Designing a minibinder against an Escherichia coli RHS repeat protein

An open β-sheet poses an awkward chemical problem. Its aromatic and aliphatic side chains are spread over a broad face, mixed with polar groups and bordered by charges, so a binder has to cover the greasy parts without leaving buried polar atoms unpaired. Here the sheet belongs to an RHS repeat domain-containing protein from Escherichia coli, and the binder is a helical miniprotein of 91 residues.

The target sequence, which may be one domain of the protein: HTDSGEQYRLAWNLAARRLCVTDGLGRTRYHQWDAQNQVTAYRDEAGQVMTFRWSDEERLLLGITDAQGGRWRYVYDRQGHITETHDPMGRVSQTQWHPVWHEPETEVDAGGNSWRCEYDERGNLLAV

The starting binder: MSSFEDELTKLFAALIRARAPLRRFKGDPGKAVFELVKFMSMVLRVANAPPEKRAEVLEEILKELDPSSPFYEAFKRLLEIAKEEEKEEEQ

Predicted starting complex, target first:
Amino acid sequence: HTDSGEQYRLAWNLAARRLCVTDGLGRTRYHQWDAQNQVTAYRDEAGQVMTFRWSDEERLLLGITDAQGGRWRYVYDRQGHITETHDPMGRVSQTQWHPVWHEPETEVDAGGNSWRCEYDERGNLLAV
Amino acid sequence: MSSFEDELTKLFAALIRARAPLRRFKGDPGKAVFELVKFMSMVLRVANAPPEKRAEVLEEILKELDPSSPFYEAFKRLLEIAKEEEKEEEQ
Repeated sequence: HTDSGEQYRLAWNLAARRLCVTDGLGRTRYHQWDAQNQVTAYRDEAGQVMTFRWSDEERLLLGITDAQGGRWRYVYDRQGHITETHDPMGRVSQTQWHPVWHEPETEVDAGGNSWRCEYDERGNLLAV
Repeated sequence: MSSFEDELTKLFAALIRARAPLRRFKGDPGKAVFELVKFMSMVLRVANAPPEKRAEVLEEILKELDPSSPFYEAFKRLLEIAKEEEKEEEQ
């Protein structure tokens, strides 16, 4: 019960669309957003920056650039579910979604390993 | 110091700690980051709303959330406070 990271001070700069959060230890985190109130950049307490790229109209996260410049890309179906993840090495994992429960049904990782999820009539996971 | 602002600060704190779920969800960062960024965008909608619009924005957010969401009760508490503060201004 010392002043750890539980107490936070918020410093808003609405003109720049930026929020600086300071914890009880004086460490800062920064959040930047766009006109649609979607977060476009985040800087953590160590100064590491992630950036986020969004679709124009669907509020879909299209990509992440991590602090090392690694780029993650996401492909979506028409329902807004992620069907592919492309990691910074260009490796692709895939997800097929259950049409009724909107939960993952089949997943294939970048190494070709696959899993299948089975659901009962109520949507409960039976098997992977 | 407003009760609403205190609860909003607590929600930001919970959201900052929710960065920890990114460390728990090894593998696909898109699935984990998507939820975090979605909740951050919702908090930003509330934080950027003028006081007279807070209840309206919060009601919209609660319609968008799954009631099982870990942040549902926090947004609901914010709505209750916003409505209480509206009544104090009507006297």

All structures and binding outcomes described here are computed predictions, not measured results. In the starting model, binder helix 1 lies over target Y8, L10, W12, L19 and V21, while helix 2 runs from target L61, F52 and W54 toward W33 and N37. Each trial alters the best design so far, called the parent, and is judged against it. Changes always refer to the binder.

Trial 1, A13S/F34N/S41E, is disfavored by the calculation. The binder cannot be placed reliably, so only the old contacts can guide us. Binder A13 and F34 rest on target Y8 and L61, respectively, and binder S41 hydrogen-bonds to the backbone of target N37. Making the nonpolar contacts polar could be costly, as could burying a glutamate.

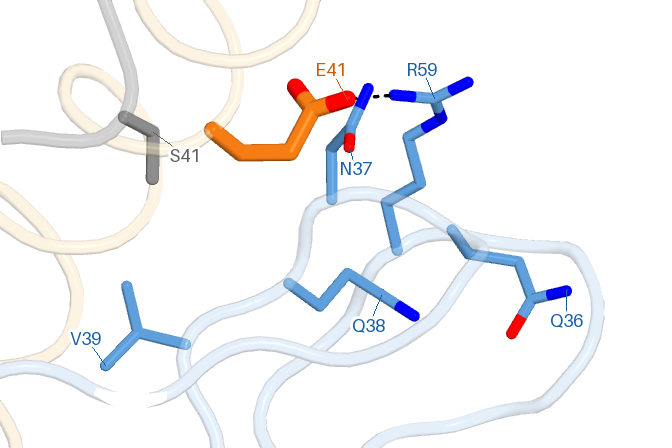
S41E near target N37, Q38 and R59, with the old side chain gray, the new one orange and target residues blue. Each close-up shows one of several predicted models, with close polar atoms joined by dashes; the text goes by what most predictions agree on, which may be fewer bonds.

Trial 2 makes T9N/R17K/A20D along helix 1 and is predicted to stabilize the complex. Where threonine only grazes target L10, binder N9 lies against it and hydrogen-bonds to target W12. Binder K17 settles onto target E6 and Y8. Position 20, previously idle, now forms a salt bridge with target R29, despite the like charge of target E45 nearby. Any of these could contribute, and all three changes are carried forward.

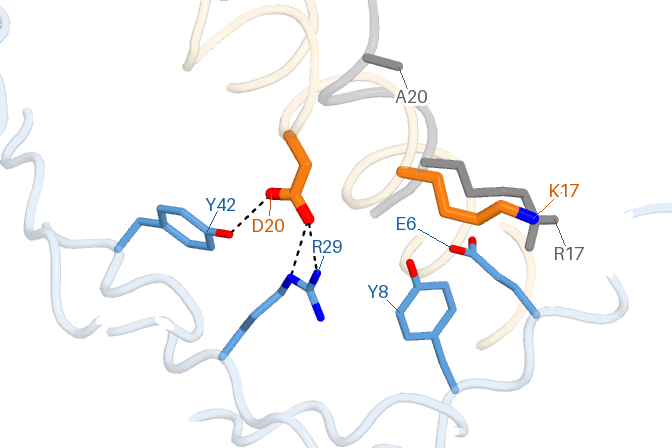
R17K and A20D with target E6, Y8, R29 and Y42.

In trial 3, L44S leaves predicted stability about the same. The helix 2 leucine covers target W12, W33 and N37; serine keeps the W33 contact and hydrogen-bonds to the N37 backbone. That bond may offset the lost nonpolar surface. The parent stays.

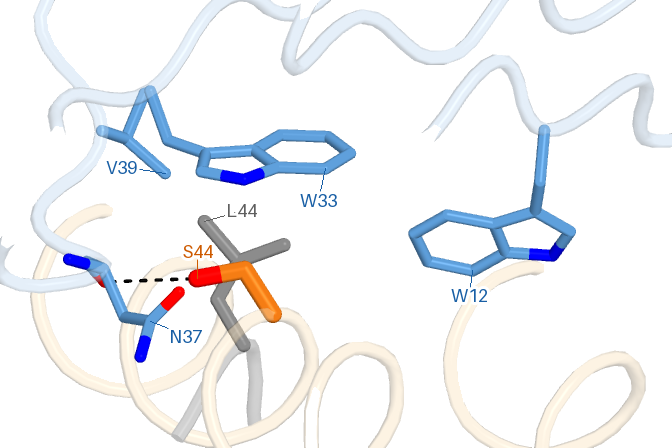
L44S beside target W12, W33 and N37.

Trial 4, D20Y/F34Y/L44S, is disfavored by the calculation, which gives no trustworthy arrangement of the complex. Since L44S alone is tolerated, suspicion falls on the tyrosines. One removes the charge that pairs with target R29, and the other adds a hydroxyl to a ring lying against target L61 and I82.

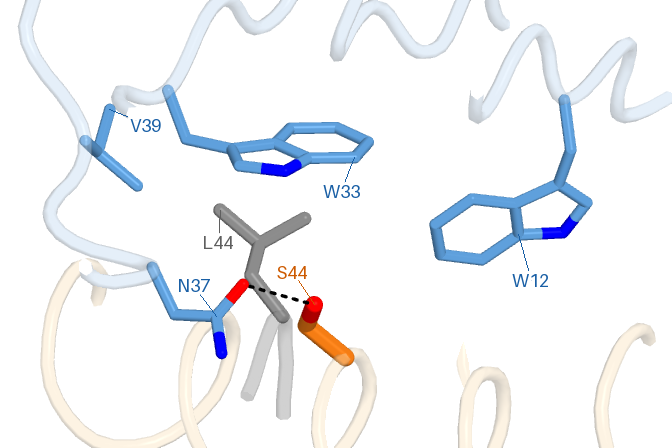
L44S with target W12, W33, N37 and V39.

Trial 5, F12G/R23Y, is computed to be roughly level with the parent and is not kept. Glycine gives up the ring's contacts with target L19 and H31 and only brushes L10. Binder position 23 exchanges a salt bridge to target D44 for contact with target Y42. The tyrosine may compensate, or this phenylalanine may contribute less than its size suggests.

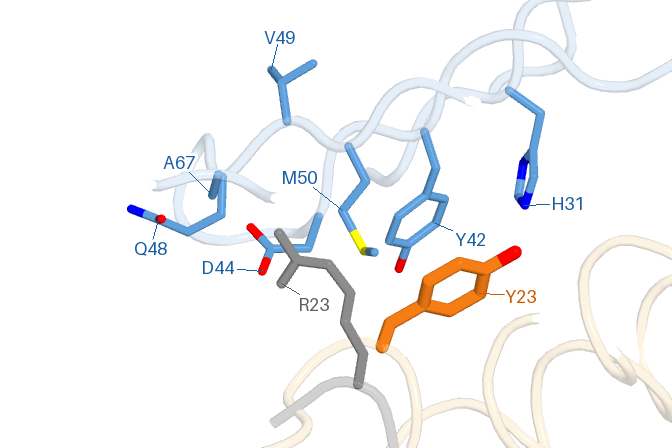
R23Y near target Y42, D44 and M50.

R23Y/V33T/S41A, in trial 6, also makes little computed difference. Binder Y23 again trades away the salt bridge, this time for target Y42 and M50. Binder T33 loosens the contact with target I64, and A41 loses the hydrogen bond that serine makes in this parent to the backbone of target V39. Gains and losses may cancel, and the parent stands.

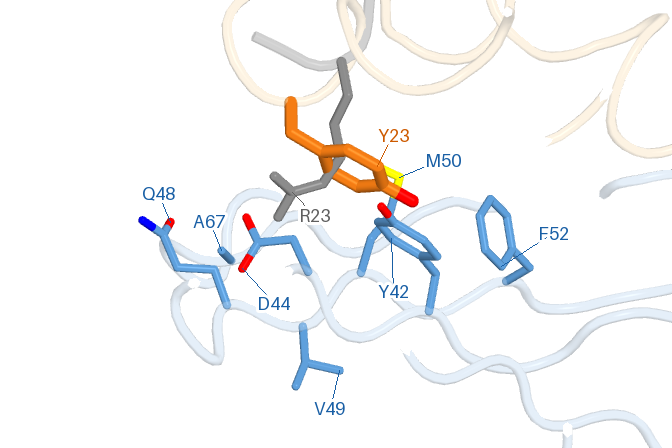
R23Y with target Y42, D44, M50 and F52.

Trial 7 is the single change V33L, which the calculation favors. This helix 2 side chain moves from target I64 to target M50. Leucine reaches farther than valine and generally suits a helix better, and either property could explain the gain. L33 joins the parent.

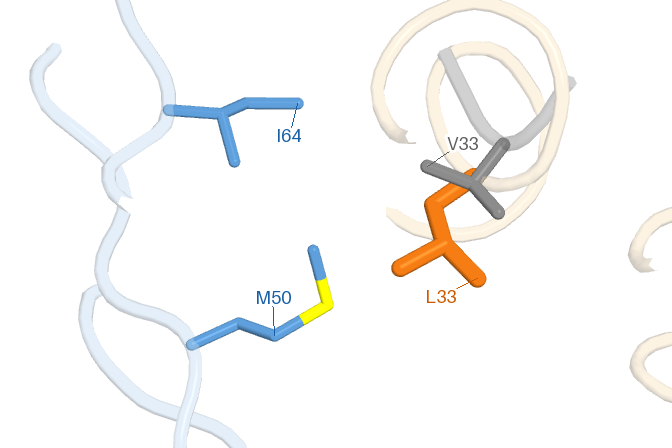
V33L with target M50 and I64.

Trial 8, F12Y/V37L, is predicted to stabilize the complex greatly. Binder Y12 keeps its ring against target L10, L19 and H31, and although it loses touch with target W12 and V21, it adds a hydrogen bond to H31. Binder L37 retains valine's contacts with target F52 and W54 and extends to V39. Elsewhere, binder D20, P21 and L22 engage target Y42. Both changes are kept, and either could improve the fit through a small addition to an existing contact.

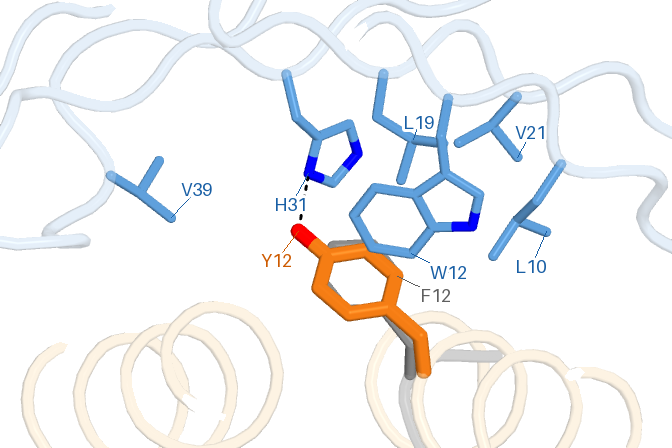
F12Y among target L10, W12, L19, V21 and H31.

With Y12N, trial 9 is predicted to destabilize the complex. Asparagine still reaches target L10 but loses L19 and H31, hydrogen bond included. This isolates the value of tyrosine in this parent, and suggests that a polar group needs the ring's reach to meet the histidine.

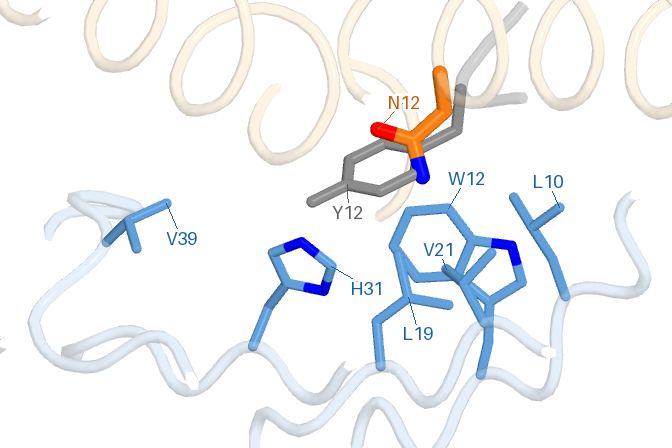
Y12N with target L10, L19 and H31.

Trial 10, S41G, is essentially neutral in the calculation and is not adopted. Glycine loses serine's hydrogen bond to the backbone of target N37 and scarcely meets that residue. As with alanine earlier, the hydroxyl appears dispensable.

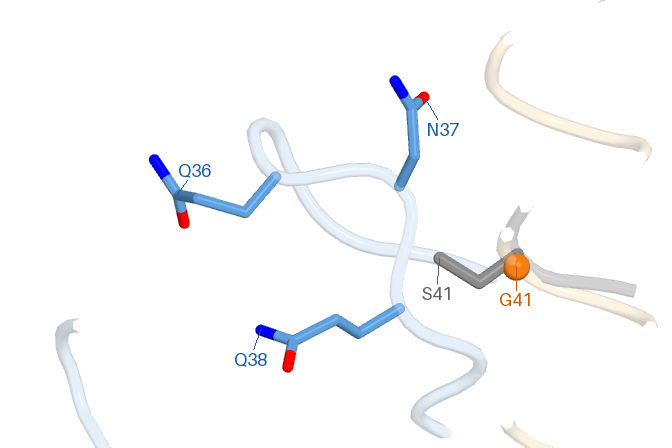
S41G beside target Q36, N37 and Q38.

In trial 11, Y12I/L37F is strongly disfavored by the calculation. Binder I12 contacts target L10 and W12 but abandons L19 and H31. Binder F37 keeps all of leucine's partners and adds target Y42, while helix 1 loses contacts with target E6 and the hydrogen bond from binder N9. The missing tyrosine probably matters, though an oversized ring at position 37 may also disturb the fit.

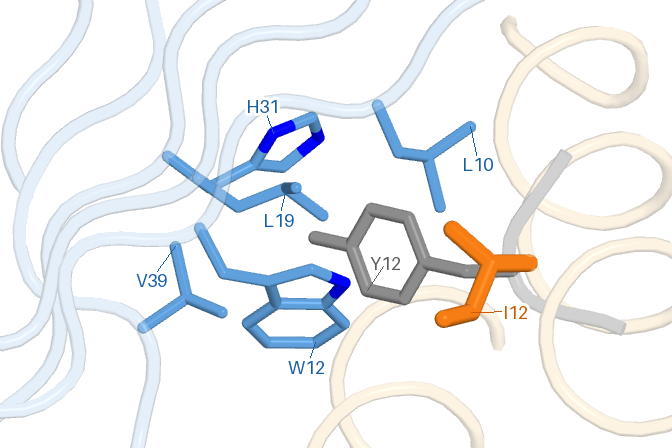
Y12I near target L10, W12, L19 and H31.

Trial 12 restores two starting residues, D20A/L37V, and is predicted to destabilize the complex. Alanine forfeits the salt bridge to target R29 and the hydrogen bond to target Y42. Valine stays on target F52 and W54 but exchanges V39 for L61, and the binder shifts on the sheet. This supports keeping D20 and L37 without separating their contributions.

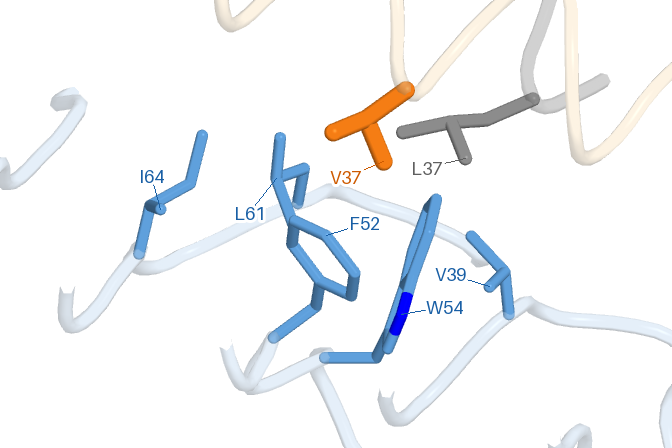
L37V with target V39, F52, W54 and L61.

N9A/L22M, trial 13, is disfavored by the calculation. Methionine keeps target Y42, D44 and M50, leaves R43 and spreads to Q48, V49 and A67. Alanine loses the hydrogen bond to target W12 and most of the contact with L10. The loss at position 9 is the easier explanation, but this trial cannot separate the two changes.

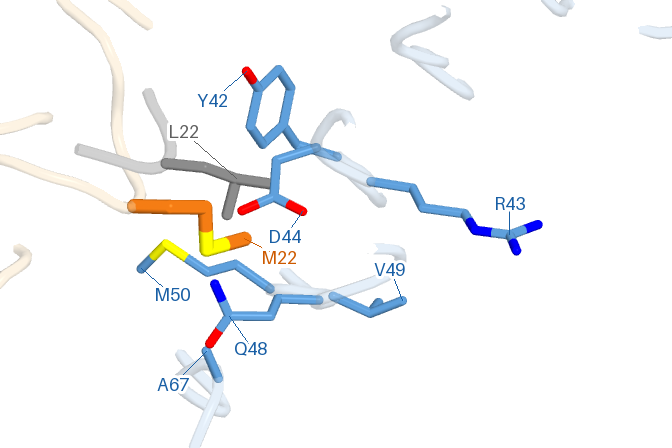
L22M among target Y42, D44, Q48, V49, M50 and A67.

Trial 14, L22Y, has no appreciable predicted effect, so leucine stays. Leucine lies against target Y42, R43, D44 and M50, whereas tyrosine finds no lasting partner. Those contacts apparently add little to the computed stability, however convincing they look.

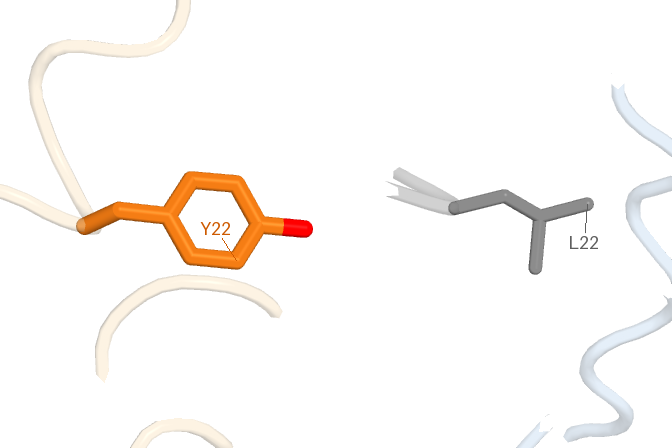
L22Y, with the old binder laid onto the new pose and no target residue close enough to draw.

In trial 15, N48L is predicted to destabilize the complex severely. The helix 2 side chain gives up its hydrogen bond to target N37 to lie against target W12 and W33. Binder N9, K17 and D20 also lose hydrogen bonds to the target. Leucine may fit here only at the expense of how helix 1 sits; the local contacts alone do not explain so large a penalty.

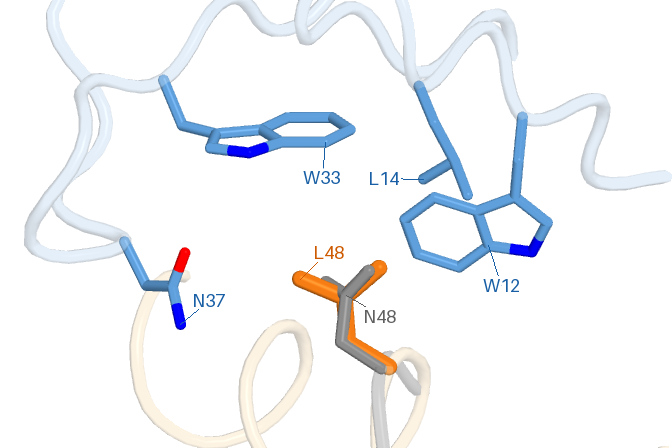
N48L near target W12, L14, W33 and N37, with the old binder laid onto the new pose.

Trial 16 makes Y12H/L33K, which the calculation heavily disfavors, and the binder's placement becomes uncertain. Histidine may be too short to reproduce tyrosine's bond to target H31, and lysine brings a charge to where leucine meets the nonpolar target M50 and F52. Either could be responsible.

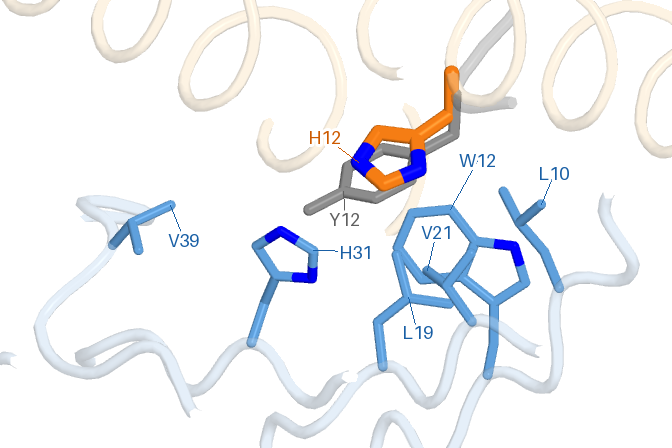
Y12H with target L10, L19 and H31.

Trial 17 combines R23L/L44I/N48M and is favored by the calculation. Binder L23 covers target Y42 and M50, where the parent's arginine has no persistent contact. Binder I44 preserves leucine's contacts with target W12, W33 and N37. Binder M48 trades the hydrogen bond to target N37 for packing against target L14, W33 and N37. Unbranched, flexible methionine may fit where leucine does not, although the gain could come from the other changes. All three pass into the parent.

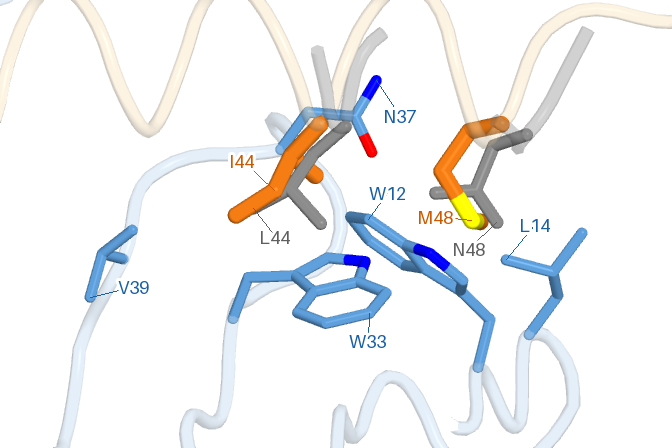
L44I and N48M with target W12, L14, W33 and N37.

Trial 18, R19S/F34Q/E35R, leaves the prediction about where it was and is not retained. Serine loses arginine's contacts with target H31 and Y42 but also removes a positive charge near target R29. Glutamine keeps only target L61 from the W54, L60, L61 and Y76 patch under phenylalanine, and position 35 stays off the target with either residue. Reduced repulsion and new contacts from binder K31 to target I82 and T95 may balance the losses.

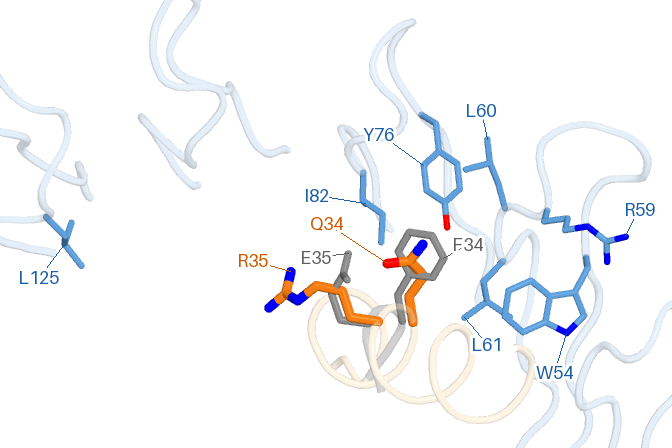
F34Q and E35R near target W54, L60, L61 and Y76.

The best design overall is that of trial 17, carrying T9N/F12Y/R17K/A20D/R23L/V33L/V37L/L44I/N48M. The calculation favors it by a wide margin over the start and models its interface with confidence.

Its sequence: MSSFEDELNKLYAALIKARDPLLRFKGDPGKALFELLKFMSMVIRVAMAPPEKRAEVLEEILKELDPSSPFYEAFKRLLEIAKEEEKEEEQ

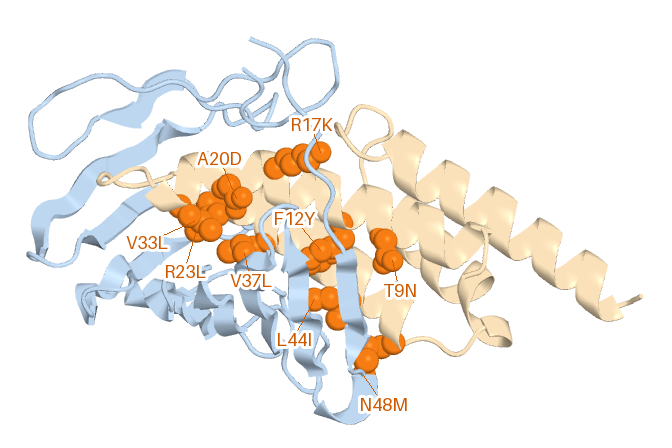
The whole final complex, with the target pale blue, the binder pale orange and side chains that differ from the start as orange spheres.

For this target, the predictions favor two helices that cover the sheet with nonpolar side chains and supply a few well-placed polar partners. On helix 1, the clearest preference is tyrosine at position 12, lying over target L10 and L19 and bonding to H31. Asparagine at 9 for target W12, aspartate at 20 for target R29 and leucine at 23 for target Y42 and M50 are also supported, though only by combined changes.

On helix 2, the predictions favor leucine at 37 against target F52 and W54, and isoleucine at 44 with methionine at 48 around target W33 and N37, again as parts of combinations. Leucine is preferred to valine at 33, although it makes no lasting contact in the final model. Binder positions 22, 41 and 44 each tolerate a change that removes contacts. The predictions argue against asparagine at 12 and leucine at 48 and, less certainly, against other replacements for Y12, lysine at 33, glutamate at 41, phenylalanine at 37, and loss of the polar partners at 9 and 20.